The starting design is a 118-residue nanobody that rests its three binding loops (CDRs) and part of its framework against a type II toxin-antitoxin HicA family toxin from Cyanophyceae. All structures and outcomes here are computed predictions, unconfirmed by experiment.

Target sequence: MPKKIRELKAILLKAGFICEPGKGSHTKWSHPLLLGKLTLSGQDGADAKPYQEKDVTMALKTLVKRKSEEGIE

Starting binder sequence: QVQLVESGGGLVQAGGSLRLSCVVSGSISNYITMGWYRQAPGKQRELVAAISRRGRINYVDSVKGRFTISKDNAKKTVYLQMNSLKPEDTADYFCNLLLLGEDDTQVWGQGTQVTVSS

A model of the two together, with the target as the first chain:
Amino acid sequence: MPKKIRELKAILLKAGFICEPGKGSHTKWSHPLLLGKLTLSGQDGADAKPYQEKDVTMALKTLVKRKSEEGIE
Amino acid sequence: QVQLVESGGGLVQAGGSLRLSCVVSGSISNYITMGWYRQAPGKQRELVAAISRRGRINYVDSVKGRFTISKDNAKKTVYLQMNSLKPEDTADYFCNLLLLGEDDTQVWGQGTQVTVSS
């Protein structure tokens, strides 16, 4: 079962991302340890597409790497 | 309790400069980043600049070359030097601290207003 868009947003919030609204149903997500912004489209109740789940997973993987480079984890 | 206190905002003409300071009080042994966000009227808060515990720096594209973030670990202070200011930089500027935990936690300051007149 694909995650809902709201579930991906919750994951990003818990990981310290900040939401910035975009046009329409798009939202942009930034994190101070990461370059660039992650974009999610779709209503909160919609199913996420595979590329959206992958984008979130890759961002979290990069974040784990950045945190370990800081010597905390 | 961790607290953040910003200072250095004000009114400045386009092309001018301001230096923001943020003093951190309390225990921050688990911090990951210190940074500056801004929020213009009617807009969402956006990242401006961040500096990590080990000195990795990130800027939003619109301020690169004009703004410089730095920190003084001994004073537990983070700075934002803002040069070549534009009216588009007008916003409430917030200091931010990201703390590592089970869920990462953001701590925010009260904000300091920066107004750039043309």

Numbering runs sequentially along each chain, without an antibody scheme. The binder's CDR1 and CDR2 cover the target loop at P32 and L33 and the stretch around target E70 and I72. CDR3 reaches target K14, K67 and the chain's end, while the binder's framework residues Y37 and W108 lie against target I18.

## Candidate 1: I32T+S52K

Binder I32 lies against target L33, K67 and I72, and binder S52 hydrogen-bonds to target E70. Does I32T+S52K make a weaker binder?

Yes, a far weaker one in the prediction. The binder cannot be placed reliably, so its new contacts are unknown. Threonine offers less nonpolar surface and lysine may crowd the serine's site, but either could be responsible. The starting design remains the running best.

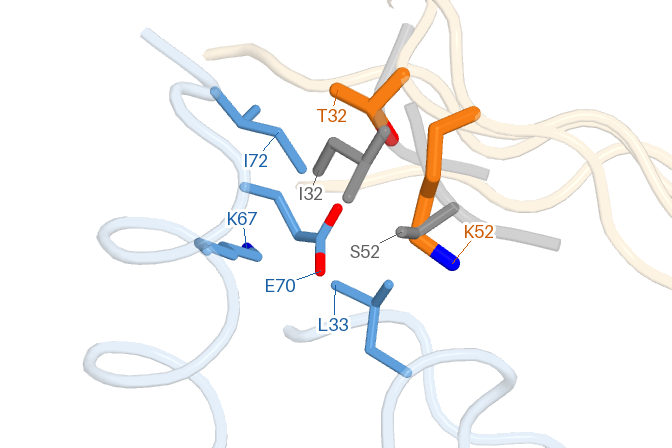
I32T+S52K with target L33, K67, E70 and I72, showing old side chains in gray, new ones in orange and target residues in blue. Only one of the repeated predictions is pictured each time, with dashes for its possible hydrogen bonds; only those that persist from model to model count as bonds in the text.

## Candidate 2: D104E

Binder D104 forms a salt bridge with target K67 and a backbone-to-backbone hydrogen bond with target K14. What does D104E do to binding?

Predicted binding is reduced, with no dependable placement of the binder, and the substitution is dropped. Since the charge is unchanged, glutamate's extra length is the likely problem.

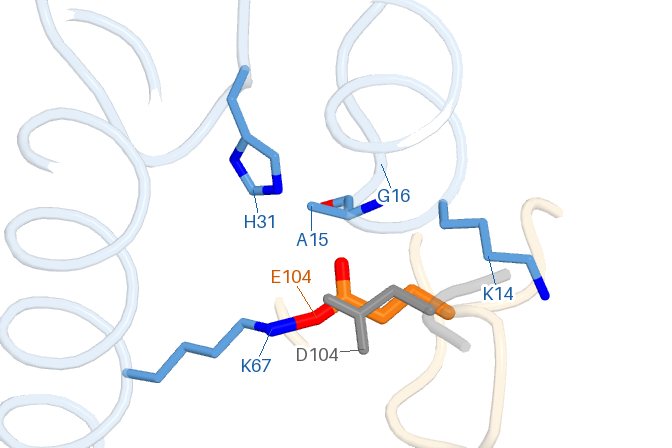
D104E with target K14, A15, G16, H31 and K67.

## Candidate 3: S52R+R56E

Binder S52 bonds to target E70, while binder R56 pairs with target E69 and sits against the like-charged target R66. Is complex formation favoured or disfavoured by S52R+R56E?

Strongly disfavoured, according to the prediction, which yields no trustworthy arrangement. Arginine may be too bulky at 52 despite its complementary charge, and the new glutamate may repel target E69. Neither is kept.

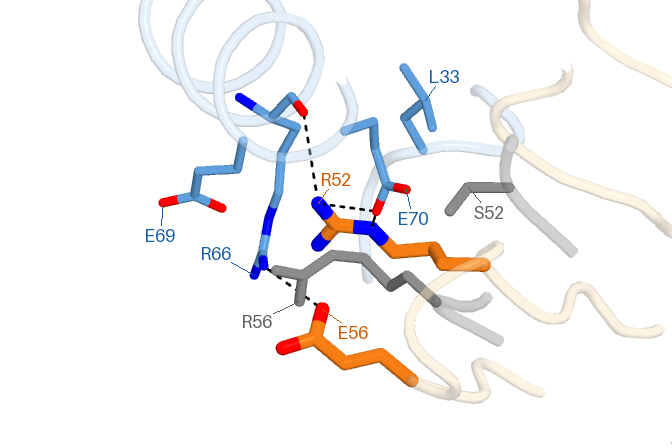
S52R+R56E with target L33, R66, E69 and E70.

## Candidate 4: S29D

Binder S29, in CDR1, has no consistent contact with the target. Does S29D weaken binding?

No, predicted binding is about equivalent, and serine stays. The aspartate also finds no partner. Binder D104 loses its backbone bond to target K14, which suggests that this bond alone is not decisive.

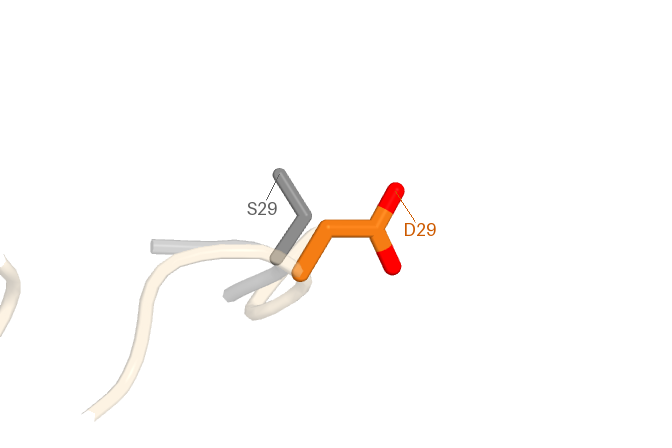
S29D, with no target residue near enough to draw.

## Candidate 5: L100H

Binder L100, in CDR3, rests against target K67, I72 and E73. What is the consequence of L100H?

Predicted binding is greatly enhanced, and this becomes the running best. Histidine stays against target I72 and E73 and adds hydrogen bonds to target K67 and E73. It probably suits this partly charged patch because its ring covers surface while offering polar atoms that leucine lacks.

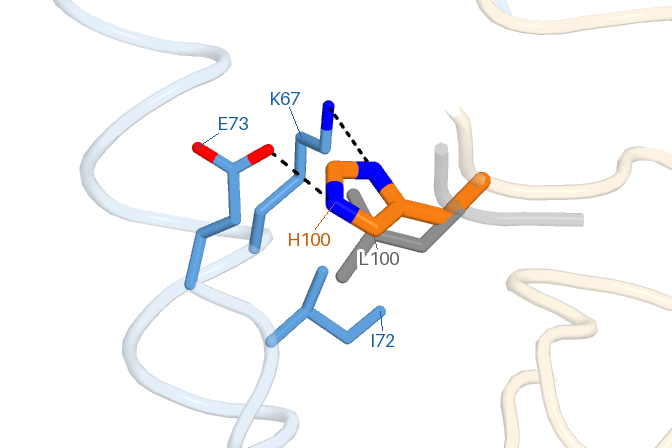
L100H with target K67, I72 and E73.

## Candidate 6: N58T+D103Y

In the running best, binder N58 hydrogen-bonds to the backbone of target P32, and binder D103 leans on target K14. Does N58T+D103Y favour or disfavour the complex?

The modelled complex is disfavoured, so both are discarded. Threonine only grazes target P32 and L35, while tyrosine still meets target K14. Losing asparagine's hydrogen bond is a plausible cause, as is removing a negative charge beside a lysine.

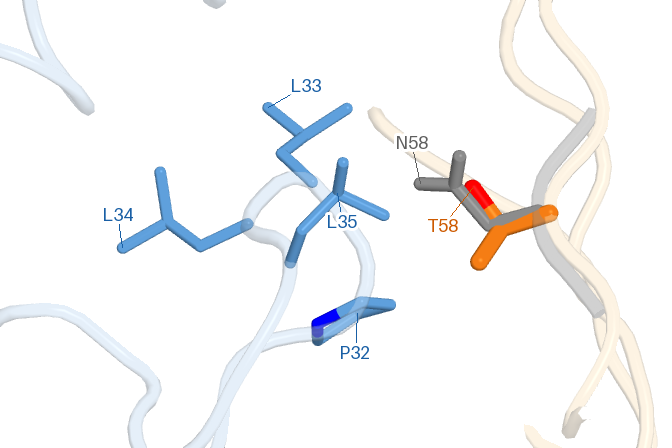
N58T with target P32, L33, L34 and L35.

## Candidate 7: T33S

Binder T33, in CDR1, sits against target P32 and L33. Is the binder weaker with T33S?

Yes, it is predicted to be weaker, and threonine stays. Serine reaches target P32 but no longer L33. The methyl group it lacks probably supplies useful nonpolar contact with that leucine.

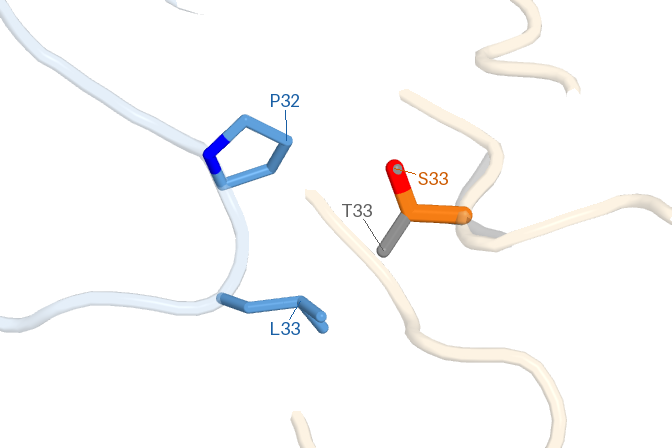
T33S with target P32 and L33.

## Candidate 8: S29D

With L100H in place, binder S29 still has no lasting target contact. What does S29D do in this setting?

Computed binding is essentially unaltered, and the substitution is not adopted. Aspartate again stays out of the interface, which likely explains why its charge matters so little.

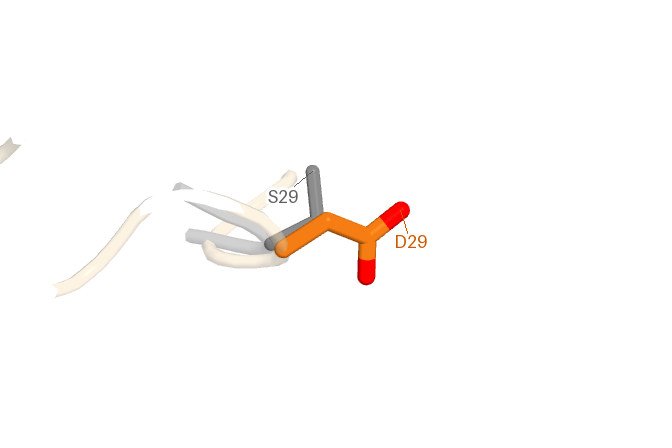
S29D, with no target residue within drawing distance.

## Candidate 9: S52H+R56H

Binder S52 hydrogen-bonds to target E70, and binder R56 now merely lies near target R66. Is association favoured or disfavoured by S52H+R56H?

It is heavily disfavoured in the prediction, and the pair is set aside. Binder H52 still bonds to target E70 and also meets target L33, binder R53 gains contact with target E70, and binder H56 has no regular partner. These contacts do not explain the loss, though a ring may fit awkwardly where serine sat.

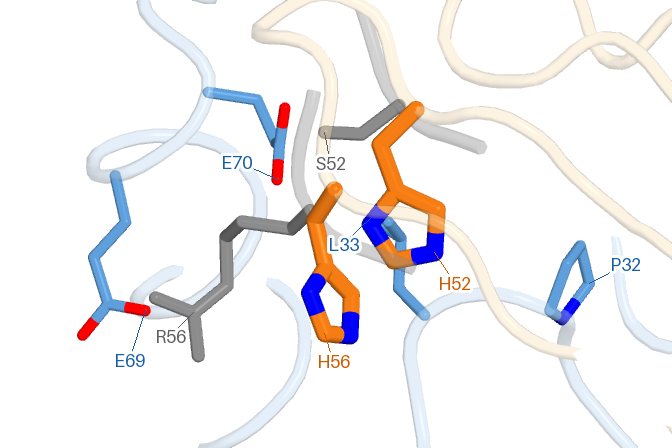
S52H+R56H with target P32, L33, E69 and E70.

## Candidate 10: I32Q+H100K

Binder I32 touches target L33 and I72, and binder H100 hydrogen-bonds to target K67 and E73. Does I32Q+H100K give a weaker binder?

Yes, expected binding is much weaker, so neither is kept. Glutamine loses target L33. Lysine stays against target I72 and bonds to the backbone of target E73, but makes no bond to target K67, which it may repel. Binder R53 also lets go of target E70 and I72, and binder L98 of target P32, suggesting a wider disturbance.

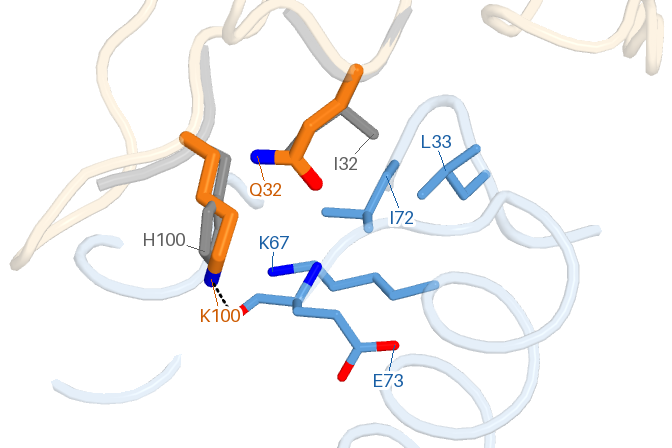
I32Q+H100K with target L33, K67, I72 and E73.

## Candidate 11: R53K+L98S

Binder R53 bonds through its backbone to target E70 and lies along target I72, while binder L98 covers target H31 and P32. How does R53K+L98S affect binding?

Modelled binding is reduced, and the running best stands. Lysine preserves the backbone bond but loses target I72, and serine only brushes target P32. Both substitutions give up surface contact, so either may contribute.

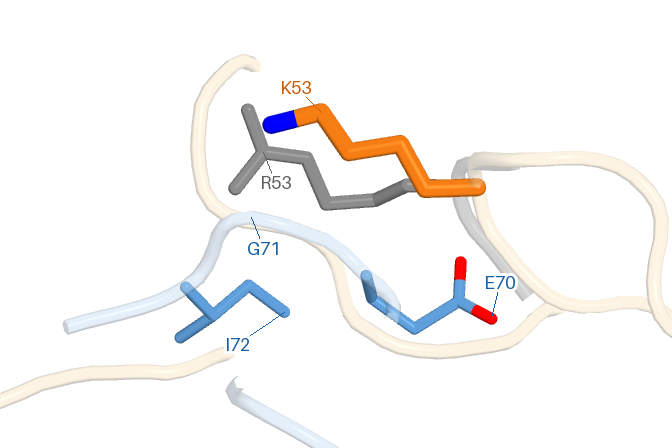
R53K with target E70, G71 and I72.

## Candidate 12: T105V

Binder T105 lies in CDR3 without consistently touching the target. Is complex formation favoured or disfavoured by T105V?

Neither: predicted formation is about the same, and threonine is retained. Valine does not engage the target either, so the hydroxyl it replaces appears to matter little.

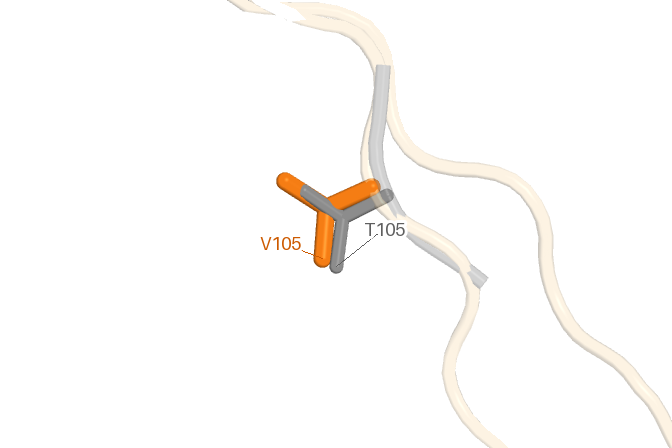
T105V, with no target residue close enough to show.

## Candidate 13: D103P

Binder D103, in CDR3, rests on target K14. Would D103P weaken the binder?

Yes, the prediction is for weaker binding, and aspartate stays. Proline scarcely reaches target K14. Binder H100 and D104 lose their hydrogen bonds to target K67 and K14 respectively, and binder L98 leaves target P32. Proline's constrained backbone may reshape the loop, and the lost charge may also count.

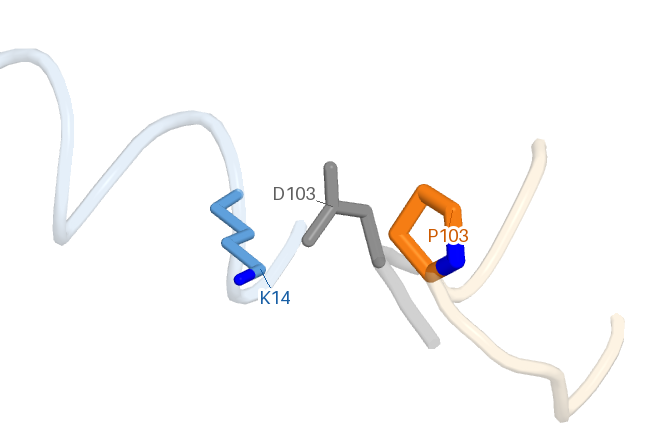
D103P with target K14.

## Candidate 14: I57T+Q106H

Binder I57, in CDR2, has no stable target contact. Binder Q106, in CDR3, hydrogen-bonds to the backbone of target G16 and touches target I18. What follows for binding from I57T+Q106H?

Predicted binding is greatly enhanced, and both join L100H in the running best. Histidine keeps the hydrogen bond and lies against target G16, I18 and P32, while threonine remains off the interface. The ring's broader contact is a plausible explanation, but neither substitution is tested alone.

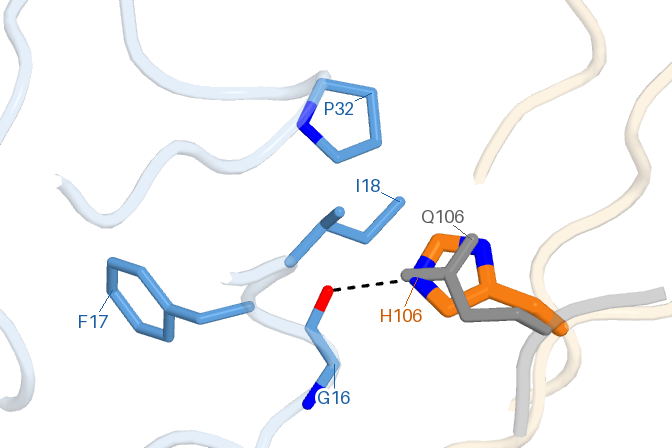
Q106H with target G16, F17, I18 and P32.

## Candidate 15: Y31W

Binder Y31, in CDR1, only skims target I72. Does Y31W favour or disfavour the complex?

Neither, as computed binding hardly changes, and tyrosine stays. Tryptophan makes the same glancing contact, so a larger ring seems to gain nothing at this edge.

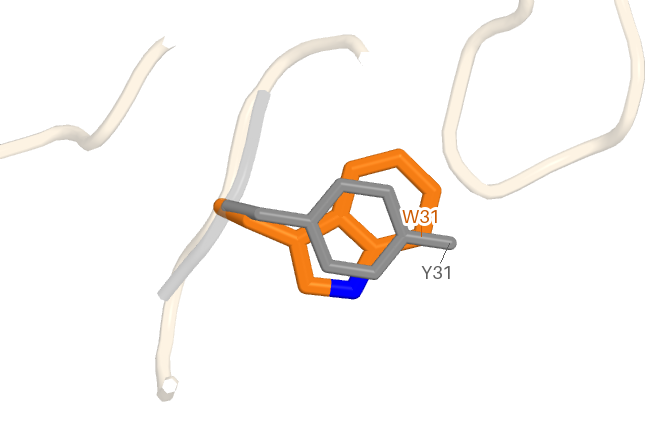
Y31W, with no target residue near enough to appear.

## Candidate 16: T33Y+H100Y

Binder T33 contacts target P32 and L33, while binder H100 now bonds to target K67 and rests on target I72. Is the binder weaker with T33Y+H100Y?

Yes, far weaker as modelled, and both are dropped. Binder Y33 retains only target P32, and binder Y100 only target I72. Binder A50 and L98 lose target P32, and binder N58 loses a bond to the backbone of target L34. One or both larger rings may prop the surfaces apart.

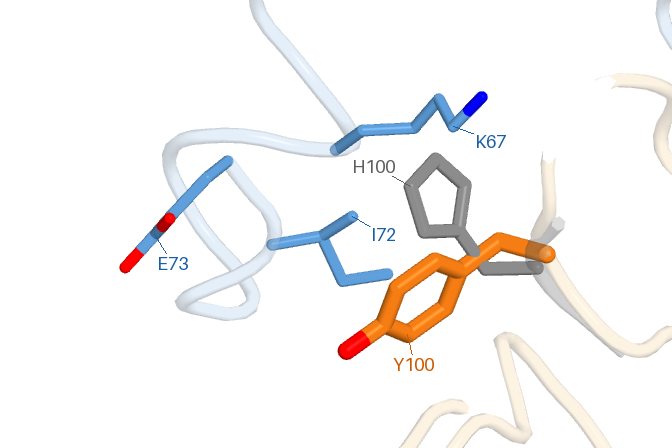
H100Y with target K67, I72 and E73.

## Candidate 17: Y31N+R53W

Binder Y31 grazes target I72, while binder R53 lies against it and bonds through its own backbone to target E70. What is the effect of Y31N+R53W?

Predicted binding is sharply reduced, so the running best is unchanged. Asparagine still grazes target I72, but tryptophan keeps only a faint contact with target E70. Binder I32 loses target L33 and I72, and binder H100 its bond to target K67. A poorly fitting tryptophan could displace these neighbours, although removing the tyrosine might also unsettle CDR1.

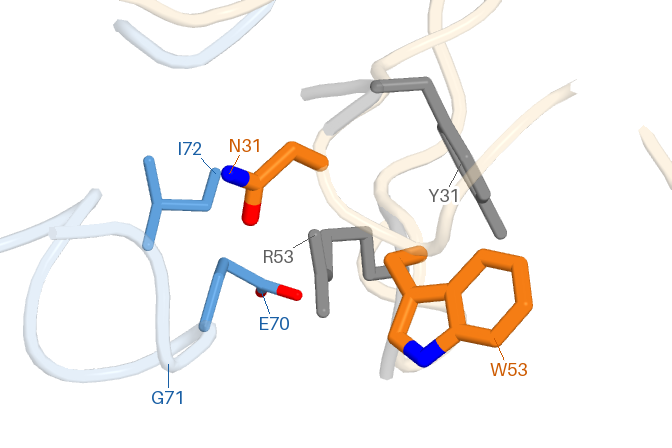
Y31N+R53W with target E70, G71 and I72.

## Candidate 18: D104T

Binder D104 has its backbone bond to target K14, touches target A15 and forms a salt bridge with target K67. Is complex formation favoured or disfavoured by D104T?

It is predicted to be disfavoured, and aspartate is kept. Threonine preserves the backbone bond and touches target A15 and G16, and binder L47 gains contact with target P32. However, the salt bridge disappears, along with binder H100's bond to target K67. Taken with D104E, this suggests that both charge and length matter here.

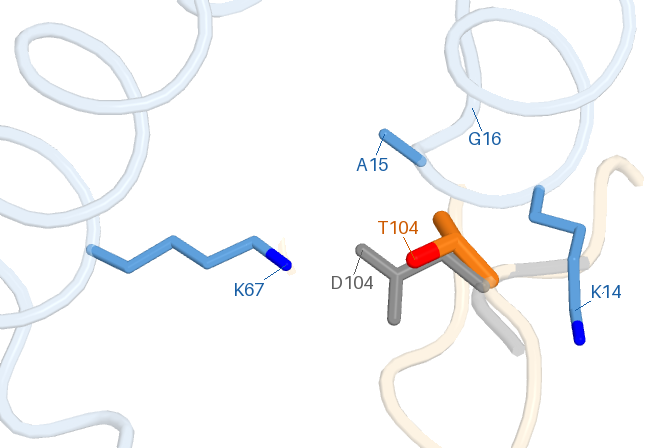
D104T with target K14, A15, G16 and K67.

## What the predictions favour

The best design overall carries I57T+L100H+Q106H and is predicted to bind far better than the starting design.

Final binder sequence: QVQLVESGGGLVQAGGSLRLSCVVSGSISNYITMGWYRQAPGKQRELVAAISRRGRTNYVDSVKGRFTISKDNAKKTVYLQMNSLKPEDTADYFCNLLLHGEDDTHVWGQGTQVTVSS

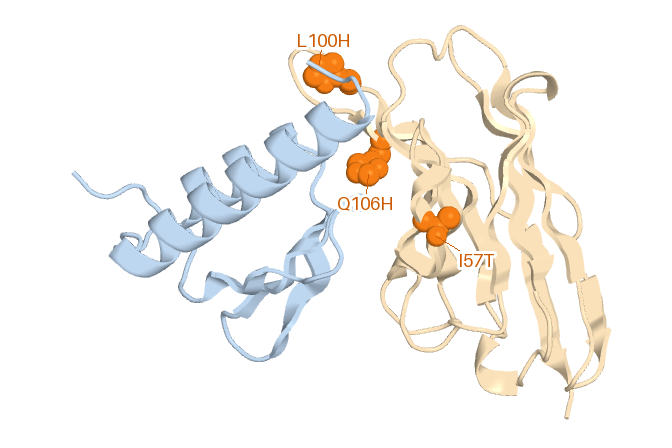
The whole final complex, with the target in pale blue, the binder in pale orange and side chains that differ from the start as orange spheres.

The predictions favour a binder that engages target K67 with histidine at 100 and a short, acidic aspartate at 104. They also favour histidine at binder 106, against target G16, I18 and P32, though its benefit is seen only together with I57T.

Along the target loop from H31 to L34, the preferred binder supplies nonpolar contact from I32, T33 and L98, and hydrogen bonds from N58 to the target backbone. Around target E70 and I72, it keeps a small serine at 52 and arginine at 53. Of these positions only 33 is tested alone, so the other preferences are less certain.

The changes to avoid, on these predictions, are trimming the side chain at binder 33, putting proline at 103, and lengthening or neutralising the acid at 104. Paired substitutions also argue against bulky residues at 33 and 52, tryptophan at 53, and lysine or tyrosine at 100. The single substitutions at binder 29, 31 and 105, which have little or no target contact, leave predicted binding about where it is.